Substitutions in an antibody Fv designed against a bacterial SmpA/OmlA domain-containing lipoprotein

The target is a bacterial lipoprotein containing an SmpA/OmlA domain. The site comprises a strand of mixed hydrophobic, polar and basic residues, a neighbouring helix and adjoining loops.

Target sequence: MKRLLMALPLVFIVGCSGFATKTEGTKIKKESVLQIEPGTTTRQMIIDEFGEPSSVKTENGTEKMTYIFKEKKTPSYLGGLVENETRSKEETKTLEVTISDDVVRTFRFKSAEE

Starting Fv: VH: QVQLVQSGAEVKKPGSSVKVSCKASGGIFSEYIIHWVRQAPGQGLEWMGGIWLIFDKTDYNQRFKGRVTITADESTSTAYMELSSLRSEDTAVYYCARDHEEFSSAGVLAYWGQGTLVTVSS VL: DIVMTQTPLSLSVTPGQPASISCRSSQSRPHKGLKLFIHWYLQKPGQSPQLLIYFTSNRASGVPDRFSGSGSGTDFTLKISRVEAEDVGVYYCMQSLRLPPTFGQGTKLEIK

Predicted starting complex, target first:
Amino acid sequence: MKRLLMALPLVFIVGCSGFATKTEGTKIKKESVLQIEPGTTTRQMIIDEFGEPSSVKTENGTEKMTYIFKEKKTPSYLGGLVENETRSKEETKTLEVTISDDVVRTFRFKSAEE
Amino acid sequence: QVQLVQSGAEVKKPGSSVKVSCKASGGIFSEYIIHWVRQAPGQGLEWMGGIWLIFDKTDYNQRFKGRVTITADESTSTAYMELSSLRSEDTAVYYCARDHEEFSSAGVLAYWGQGTLVTVSS
Amino acid sequence: DIVMTQTPLSLSVTPGQPASISCRSSQSRPHKGLKLFIHWYLQKPGQSPQLLIYFTSNRASGVPDRFSGSGSGTDFTLKISRVEAEDVGVYYCMQSLRLPPTFGQGTKLEIK
């Protein structure tokens, strides 16, 4: 029996796979959206929770604040040295909040993937 | 185009259950609320409950005291309403409705199914 | 529950004449800081309800401008400036701000 059997760790060719993640905007937590209560949640409470909106539109005393969060994941290899842009995926989450008389009247939450 | 297509009319005996389906097209199914509203013959409209899949949220009118179960299947874009322990007073047309795309949380019932007549007779 | 009360419950109108339907809520501000807004639906004979007016005064897509909504506090009104034969059916007001959403009893509109 040869006494030179060294247990070297196996190098896995795929062992550096992962994702390069790029984000735009502030993350919109579903739990926080579900806590919005029309008639009770104020404009300031929305700003305190979600920050400054991406856009604001005002019409007839009604204000629509829009929050957009984008997340792009690109497959990466070799510890992030190689990226496959052709297989990247982007998710867009949108929260629209309609404000009347300083309180939330309604809201809508959307999610899309490209 | 937004379209809500419901299952066909049913005749049921007292004490049984009925499950009405509502297939929705147009838009992303999980983003809007599917509501259920019933109308007894010659009577007004009564809200039964609603399901909002993006939040895994289901709300019920307390008048039905757990006799109503609302579910949905995102893969088929279909909502279901099951009413158990049927009584003759449950004879009604059952509607599904979808909220307005701009005002999801507001309960503005912008789109309606054709209705499903459920007759409960002894 | 917020009770919505419609008057009249039945209405007969000569074609071309105006019609007015009132809807009164049991509460004016069911949530702190938000006014009550209501929606109006028409159910034509043998049909599903259809949205006419949302948030008190906004016409839904495809609704003729002879339909208008107004009101505030507890008192809301749907007006038809000139009634046409196609306007027959039952009109319902609705609040959806507080669970459960509730409808008025309905107002049946007929042509004389």

Residues are numbered sequentially along each chain. All structures and outcomes are computational predictions, untested by experiment. Each round modifies the baseline, the best design so far.

Round 1. Heavy-chain S105G replaces a CDR-H3 serine that hydrogen-bonds to target Thr106 and the Phe107 backbone and rests against Phe107. Predicted affinity declines, and the starting design remains the baseline. The variant cannot be placed reliably; loss of the hydroxyl and added flexibility may loosen the loop's hold on the strand.

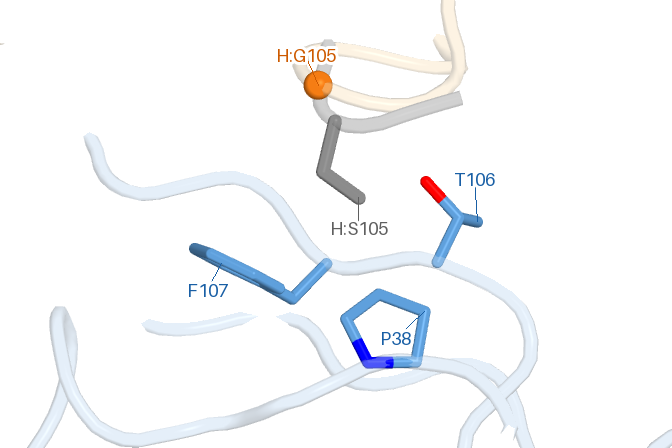
Heavy-chain S105G overlaid on the earlier pose, with the old side chain gray, the new residue orange, and target Pro38, Thr106 and Phe107 blue. Only one of the repeated predictions is pictured each time, with dashes for its possible hydrogen bonds; the text follows the consensus of the predictions, so the two can differ.

Round 2. Heavy-chain S104V changes the preceding serine, which lies against target Arg108. Of the two designs, the variant is the better predicted binder and becomes the baseline. Val104 keeps the contact, while heavy-chain Tyr32 gains packing against target Arg108 and heavy-chain Ala106 against target Thr106. Heavy-chain Ser105 loses two hydrogen bonds, but valine may more than compensate by covering the aliphatic stem of the arginine.

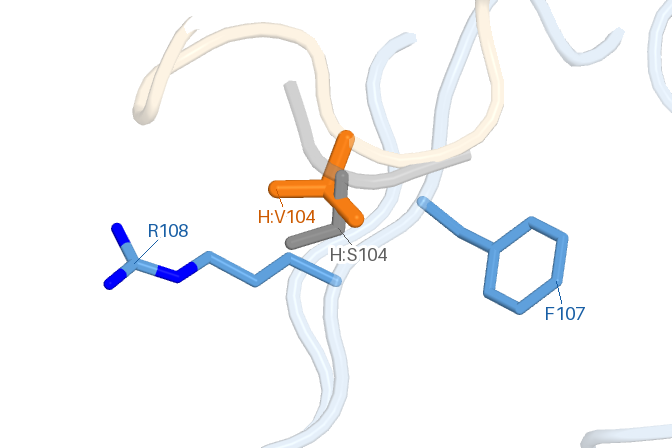
Heavy-chain S104V with target Phe107 and Arg108.

Round 3. Heavy-chain Y32E + light-chain L34W alters a tyrosine that touches and hydrogen-bonds to target Arg108, and a leucine that meets target Gly39 and Val103. With these substitutions, the Fv is predicted to grip the target far worse, and neither is kept. No dependable pose emerges. Glutamate may be a poor substitute for ring packing despite its complementary charge, or tryptophan may be too bulky; the effects cannot be separated.

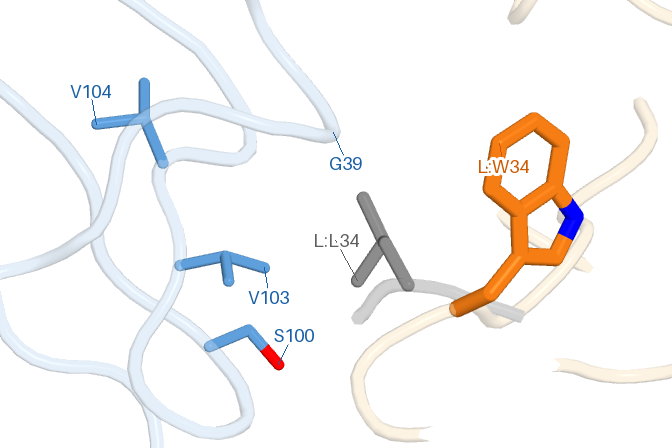
Light-chain L34W overlaid on the earlier pose, with target Gly39, Ser100, Val103 and Val104.

Round 4. Heavy-chain W52S + light-chain G33Y replaces a CDR-H2 tryptophan lying against target Phe107 and a CDR-L1 glycine that grazes target Gly39, Asp101 and Val103. The variant is expected to bind far more weakly, so the baseline stands. Its placement is uncertain. Lost aromatic packing, crowding by the new tyrosine, or both could be responsible.

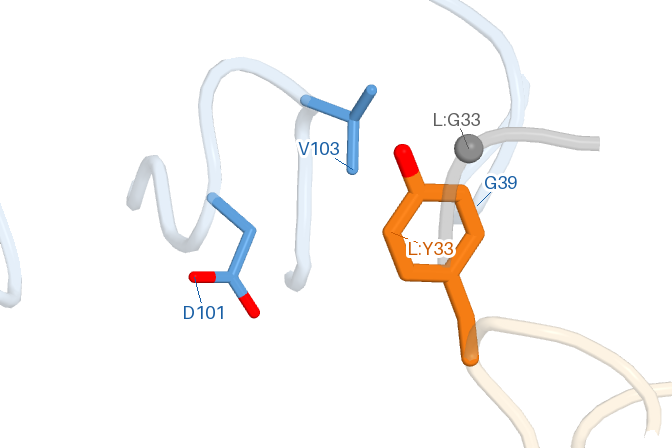
Light-chain G33Y overlaid on the earlier pose, with target Gly39, Asp101 and Val103.

Round 5. Light-chain F55Q exchanges a CDR-L2 phenylalanine that leans on target Arg105. The result is approximate parity in predicted affinity, and the baseline is retained. Gln55 makes no persistent contact; at target Thr106, heavy-chain Ser105 regains a hydrogen bond and heavy-chain Ala106 loses its packing. The ring appears dispensable.

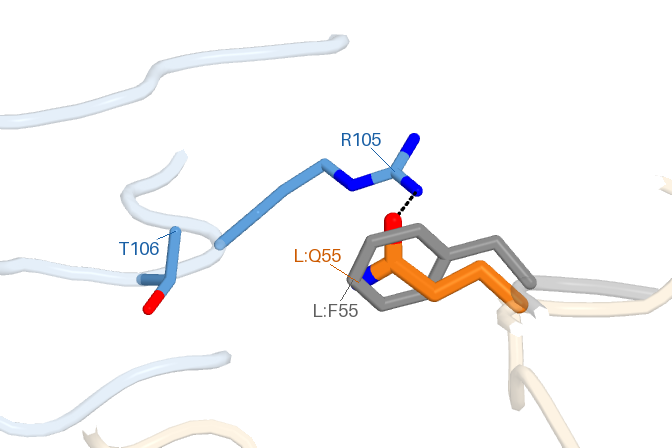
Light-chain F55Q with target Arg105 and Thr106.

Round 6. Heavy-chain E101D + light-chain L34H shortens a CDR-H3 glutamate whose backbone hydrogen-bonds to target Arg108, and replaces the leucine touching target Gly39 and Val103. Computed affinity improves, and both substitutions enter the baseline. Asp101 keeps the backbone bond. His34 has no lasting contact, but light-chain Phe37 now reaches target Pro38 and Gly39. CDR-L1 may settle better against this loop, although neither substitution can be credited alone.

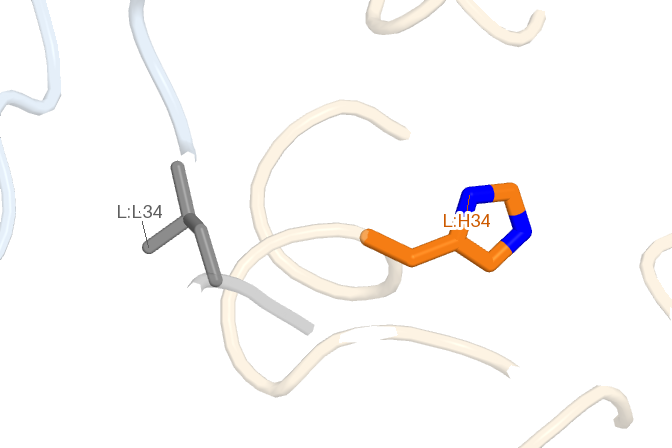
Light-chain L34H, with the earlier binder overlaid on the new pose and no target residue near enough to draw.

Round 7. Heavy-chain K57I replaces a CDR-H2 lysine resting against Leu34 of the target helix. The baseline is the better predicted binder of the two and stays. Ile57 still meets target Leu34, and light-chain His31 gains packing and a hydrogen bond at target Gly39, so the contacts do not explain the decline. Lysine's charge or flexibility may suit this position.

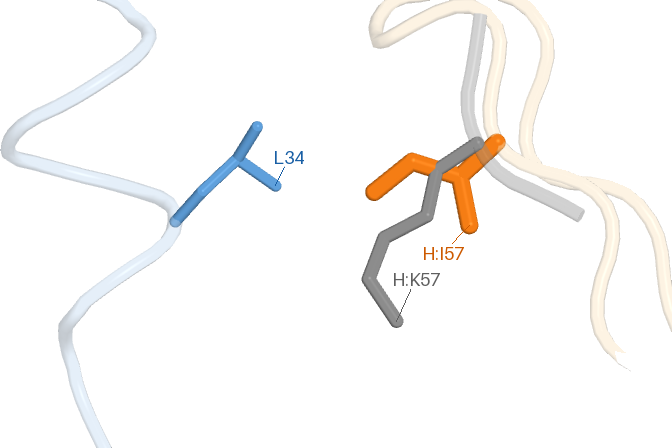
Heavy-chain K57I with target Leu34.

Round 8. Heavy-chain W52F puts a smaller ring in place of the tryptophan contacting target Phe107. The modelled grip weakens, and tryptophan is retained. Phe52 preserves the contact, and heavy-chain Phe55 also reaches target Phe107. The broader indole probably covers this surface better, which would also be consistent with round 4.

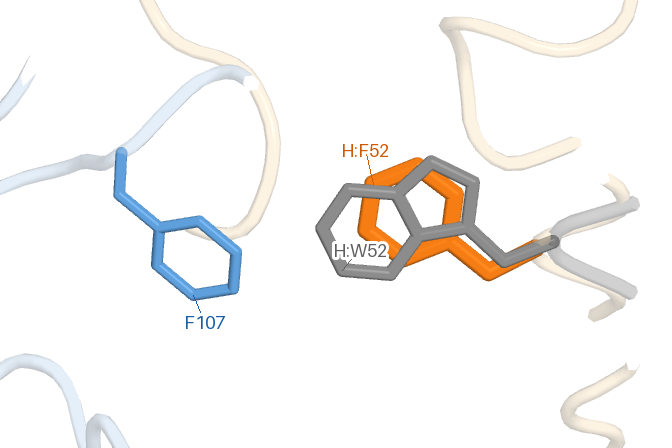
Heavy-chain W52F with target Phe107.

Round 9. Light-chain L97T changes a CDR-L3 leucine that only brushes target Pro38 and Gly39. One would expect the variant to bind about as tightly as the baseline, which is kept. Thr97 skims Pro38 alone, suggesting that this peripheral position accepts a smaller, more polar residue.

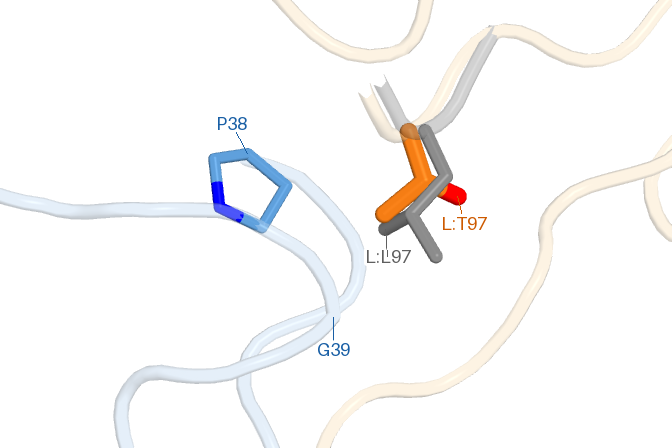
Light-chain L97T with target Pro38 and Gly39.

Round 10. Light-chain F55D substitutes an acid for the phenylalanine against target Arg105. Predicted affinity is roughly at parity, and the substitution is not adopted. Asp55 forms a salt bridge with that arginine, and the heavy-chain Ser105 backbone gains a hydrogen bond to target Thr106. The ion pair may merely repay the cost of desolvation; as glutamine also fares similarly, the position seems permissive.

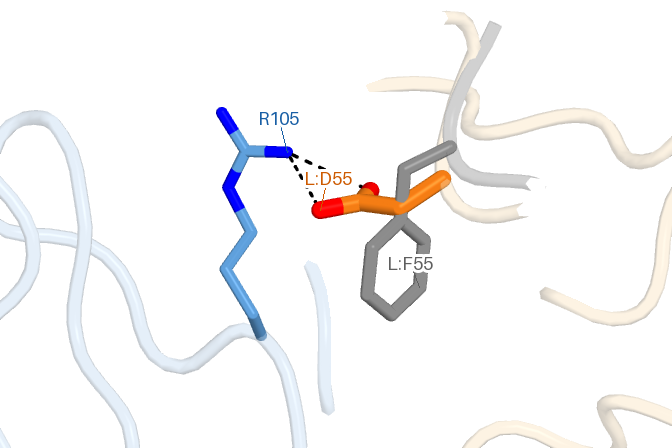
Light-chain F55D with target Arg105.

Round 11. Heavy-chain L53P + D101E replaces a CDR-H2 leucine with no stable target contact and reverts the aspartate whose backbone bonds to target Arg108. Predicted affinity holds steady, leaving the baseline unchanged. Pro53 likewise makes no regular contact, and Glu101 keeps the bond, which plausibly depends little on side-chain length. This hints that light-chain His34 matters more in round 6, though the accompanying proline prevents a clean comparison.

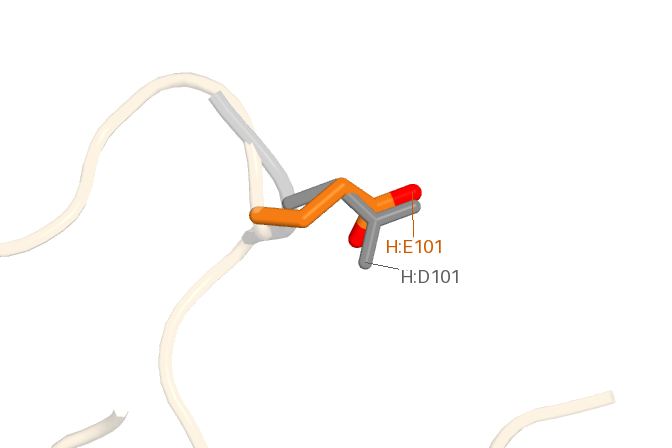
Heavy-chain D101E, with no target residue near enough to draw.

Round 12. Heavy-chain S105F replaces the serine that sits against target Phe107 and hydrogen-bonds to its backbone. Of the two designs, the baseline is by far the better predicted binder and is retained. The variant has no trustworthy pose. Together with round 1, this suggests a confined position where a small hydroxyl-bearing side chain fits and a phenyl ring does not.

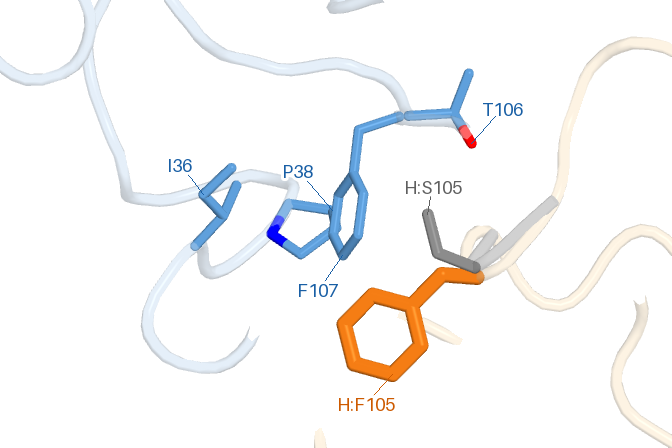
Heavy-chain S105F overlaid on the earlier pose, with target Ile36, Pro38, Thr106 and Phe107.

Round 13. Heavy-chain F55L changes a CDR-H2 phenylalanine nestled among target Lys30, Val33, Leu34 and Phe109. With leucine, the Fv is predicted to grip better, and this variant becomes the baseline. Leu55 keeps all these contacts except Lys30, which also loses its hydrogen bond to the heavy-chain Ile54 backbone. The branched side chain may fit between helix and strand more comfortably, despite touching less.

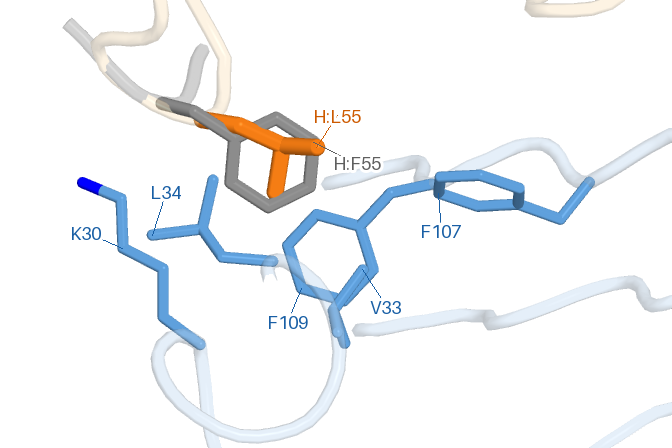
Heavy-chain F55L with target Lys30, Val33, Leu34, Phe107 and Phe109.

Round 14. Heavy-chain L55G + light-chain L36F removes the side chain contacting target Val33, Leu34 and Phe109, and enlarges a CDR-L1 leucine lying along target Arg105. The result is a large predicted affinity loss, and the baseline stands. No reliable complex is obtained. Glycine probably leaves the hydrophobic patch uncovered, but crowding by light-chain Phe36 cannot be excluded.

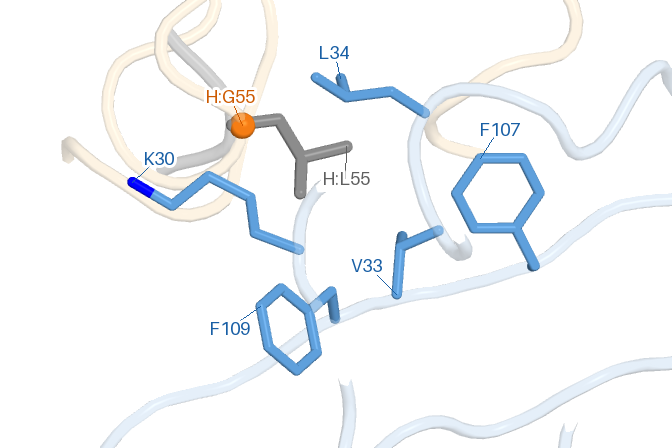
Heavy-chain L55G with target Lys30, Val33, Leu34, Phe107 and Phe109.

The best design carries heavy-chain F55L + E101D + S104V and light-chain L34H. Its interface is modelled with confidence, and it is predicted to bind far better than the starting Fv.

Final Fv: VH: QVQLVQSGAEVKKPGSSVKVSCKASGGIFSEYIIHWVRQAPGQGLEWMGGIWLILDKTDYNQRFKGRVTITADESTSTAYMELSSLRSEDTAVYYCARDHDEFVSAGVLAYWGQGTLVTVSS VL: DIVMTQTPLSLSVTPGQPASISCRSSQSRPHKGHKLFIHWYLQKPGQSPQLLIYFTSNRASGVPDRFSGSGSGTDFTLKISRVEAEDVGVYYCMQSLRLPPTFGQGTKLEIK

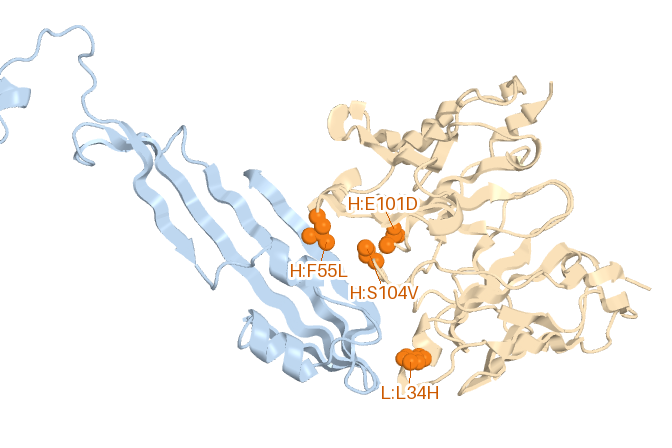
The final complex, with the target pale blue, the binder pale orange and the side chains that differ from the start as orange spheres.

The predictions favor well-fitted hydrophobic side chains from the heavy chain: tryptophan at 52 against target Phe107, leucine at 55 against target Val33, Leu34 and Phe109, and valine at 104 along target Arg108. That arginine also takes a salt bridge from heavy-chain Glu31 and hydrogen bonds from heavy-chain Tyr32 and the Asp101 backbone. Serine is preferred at heavy-chain 105, beside the target strand, and lysine over isoleucine at heavy-chain 57, beside the helix. Light-chain Leu36 and Phe37 together cover target Arg105, Pro38 and Gly39, whereas light-chain 55 and 97 tolerate polar replacements without benefit. The predictions disfavor glycine or a bulky ring at heavy-chain 105 and smaller residues at heavy-chain 52. Glutamate at heavy-chain 32, glycine at heavy-chain 55 and large aromatics at light-chain 33, 34 or 36 also warrant caution, although each is tested only alongside another substitution.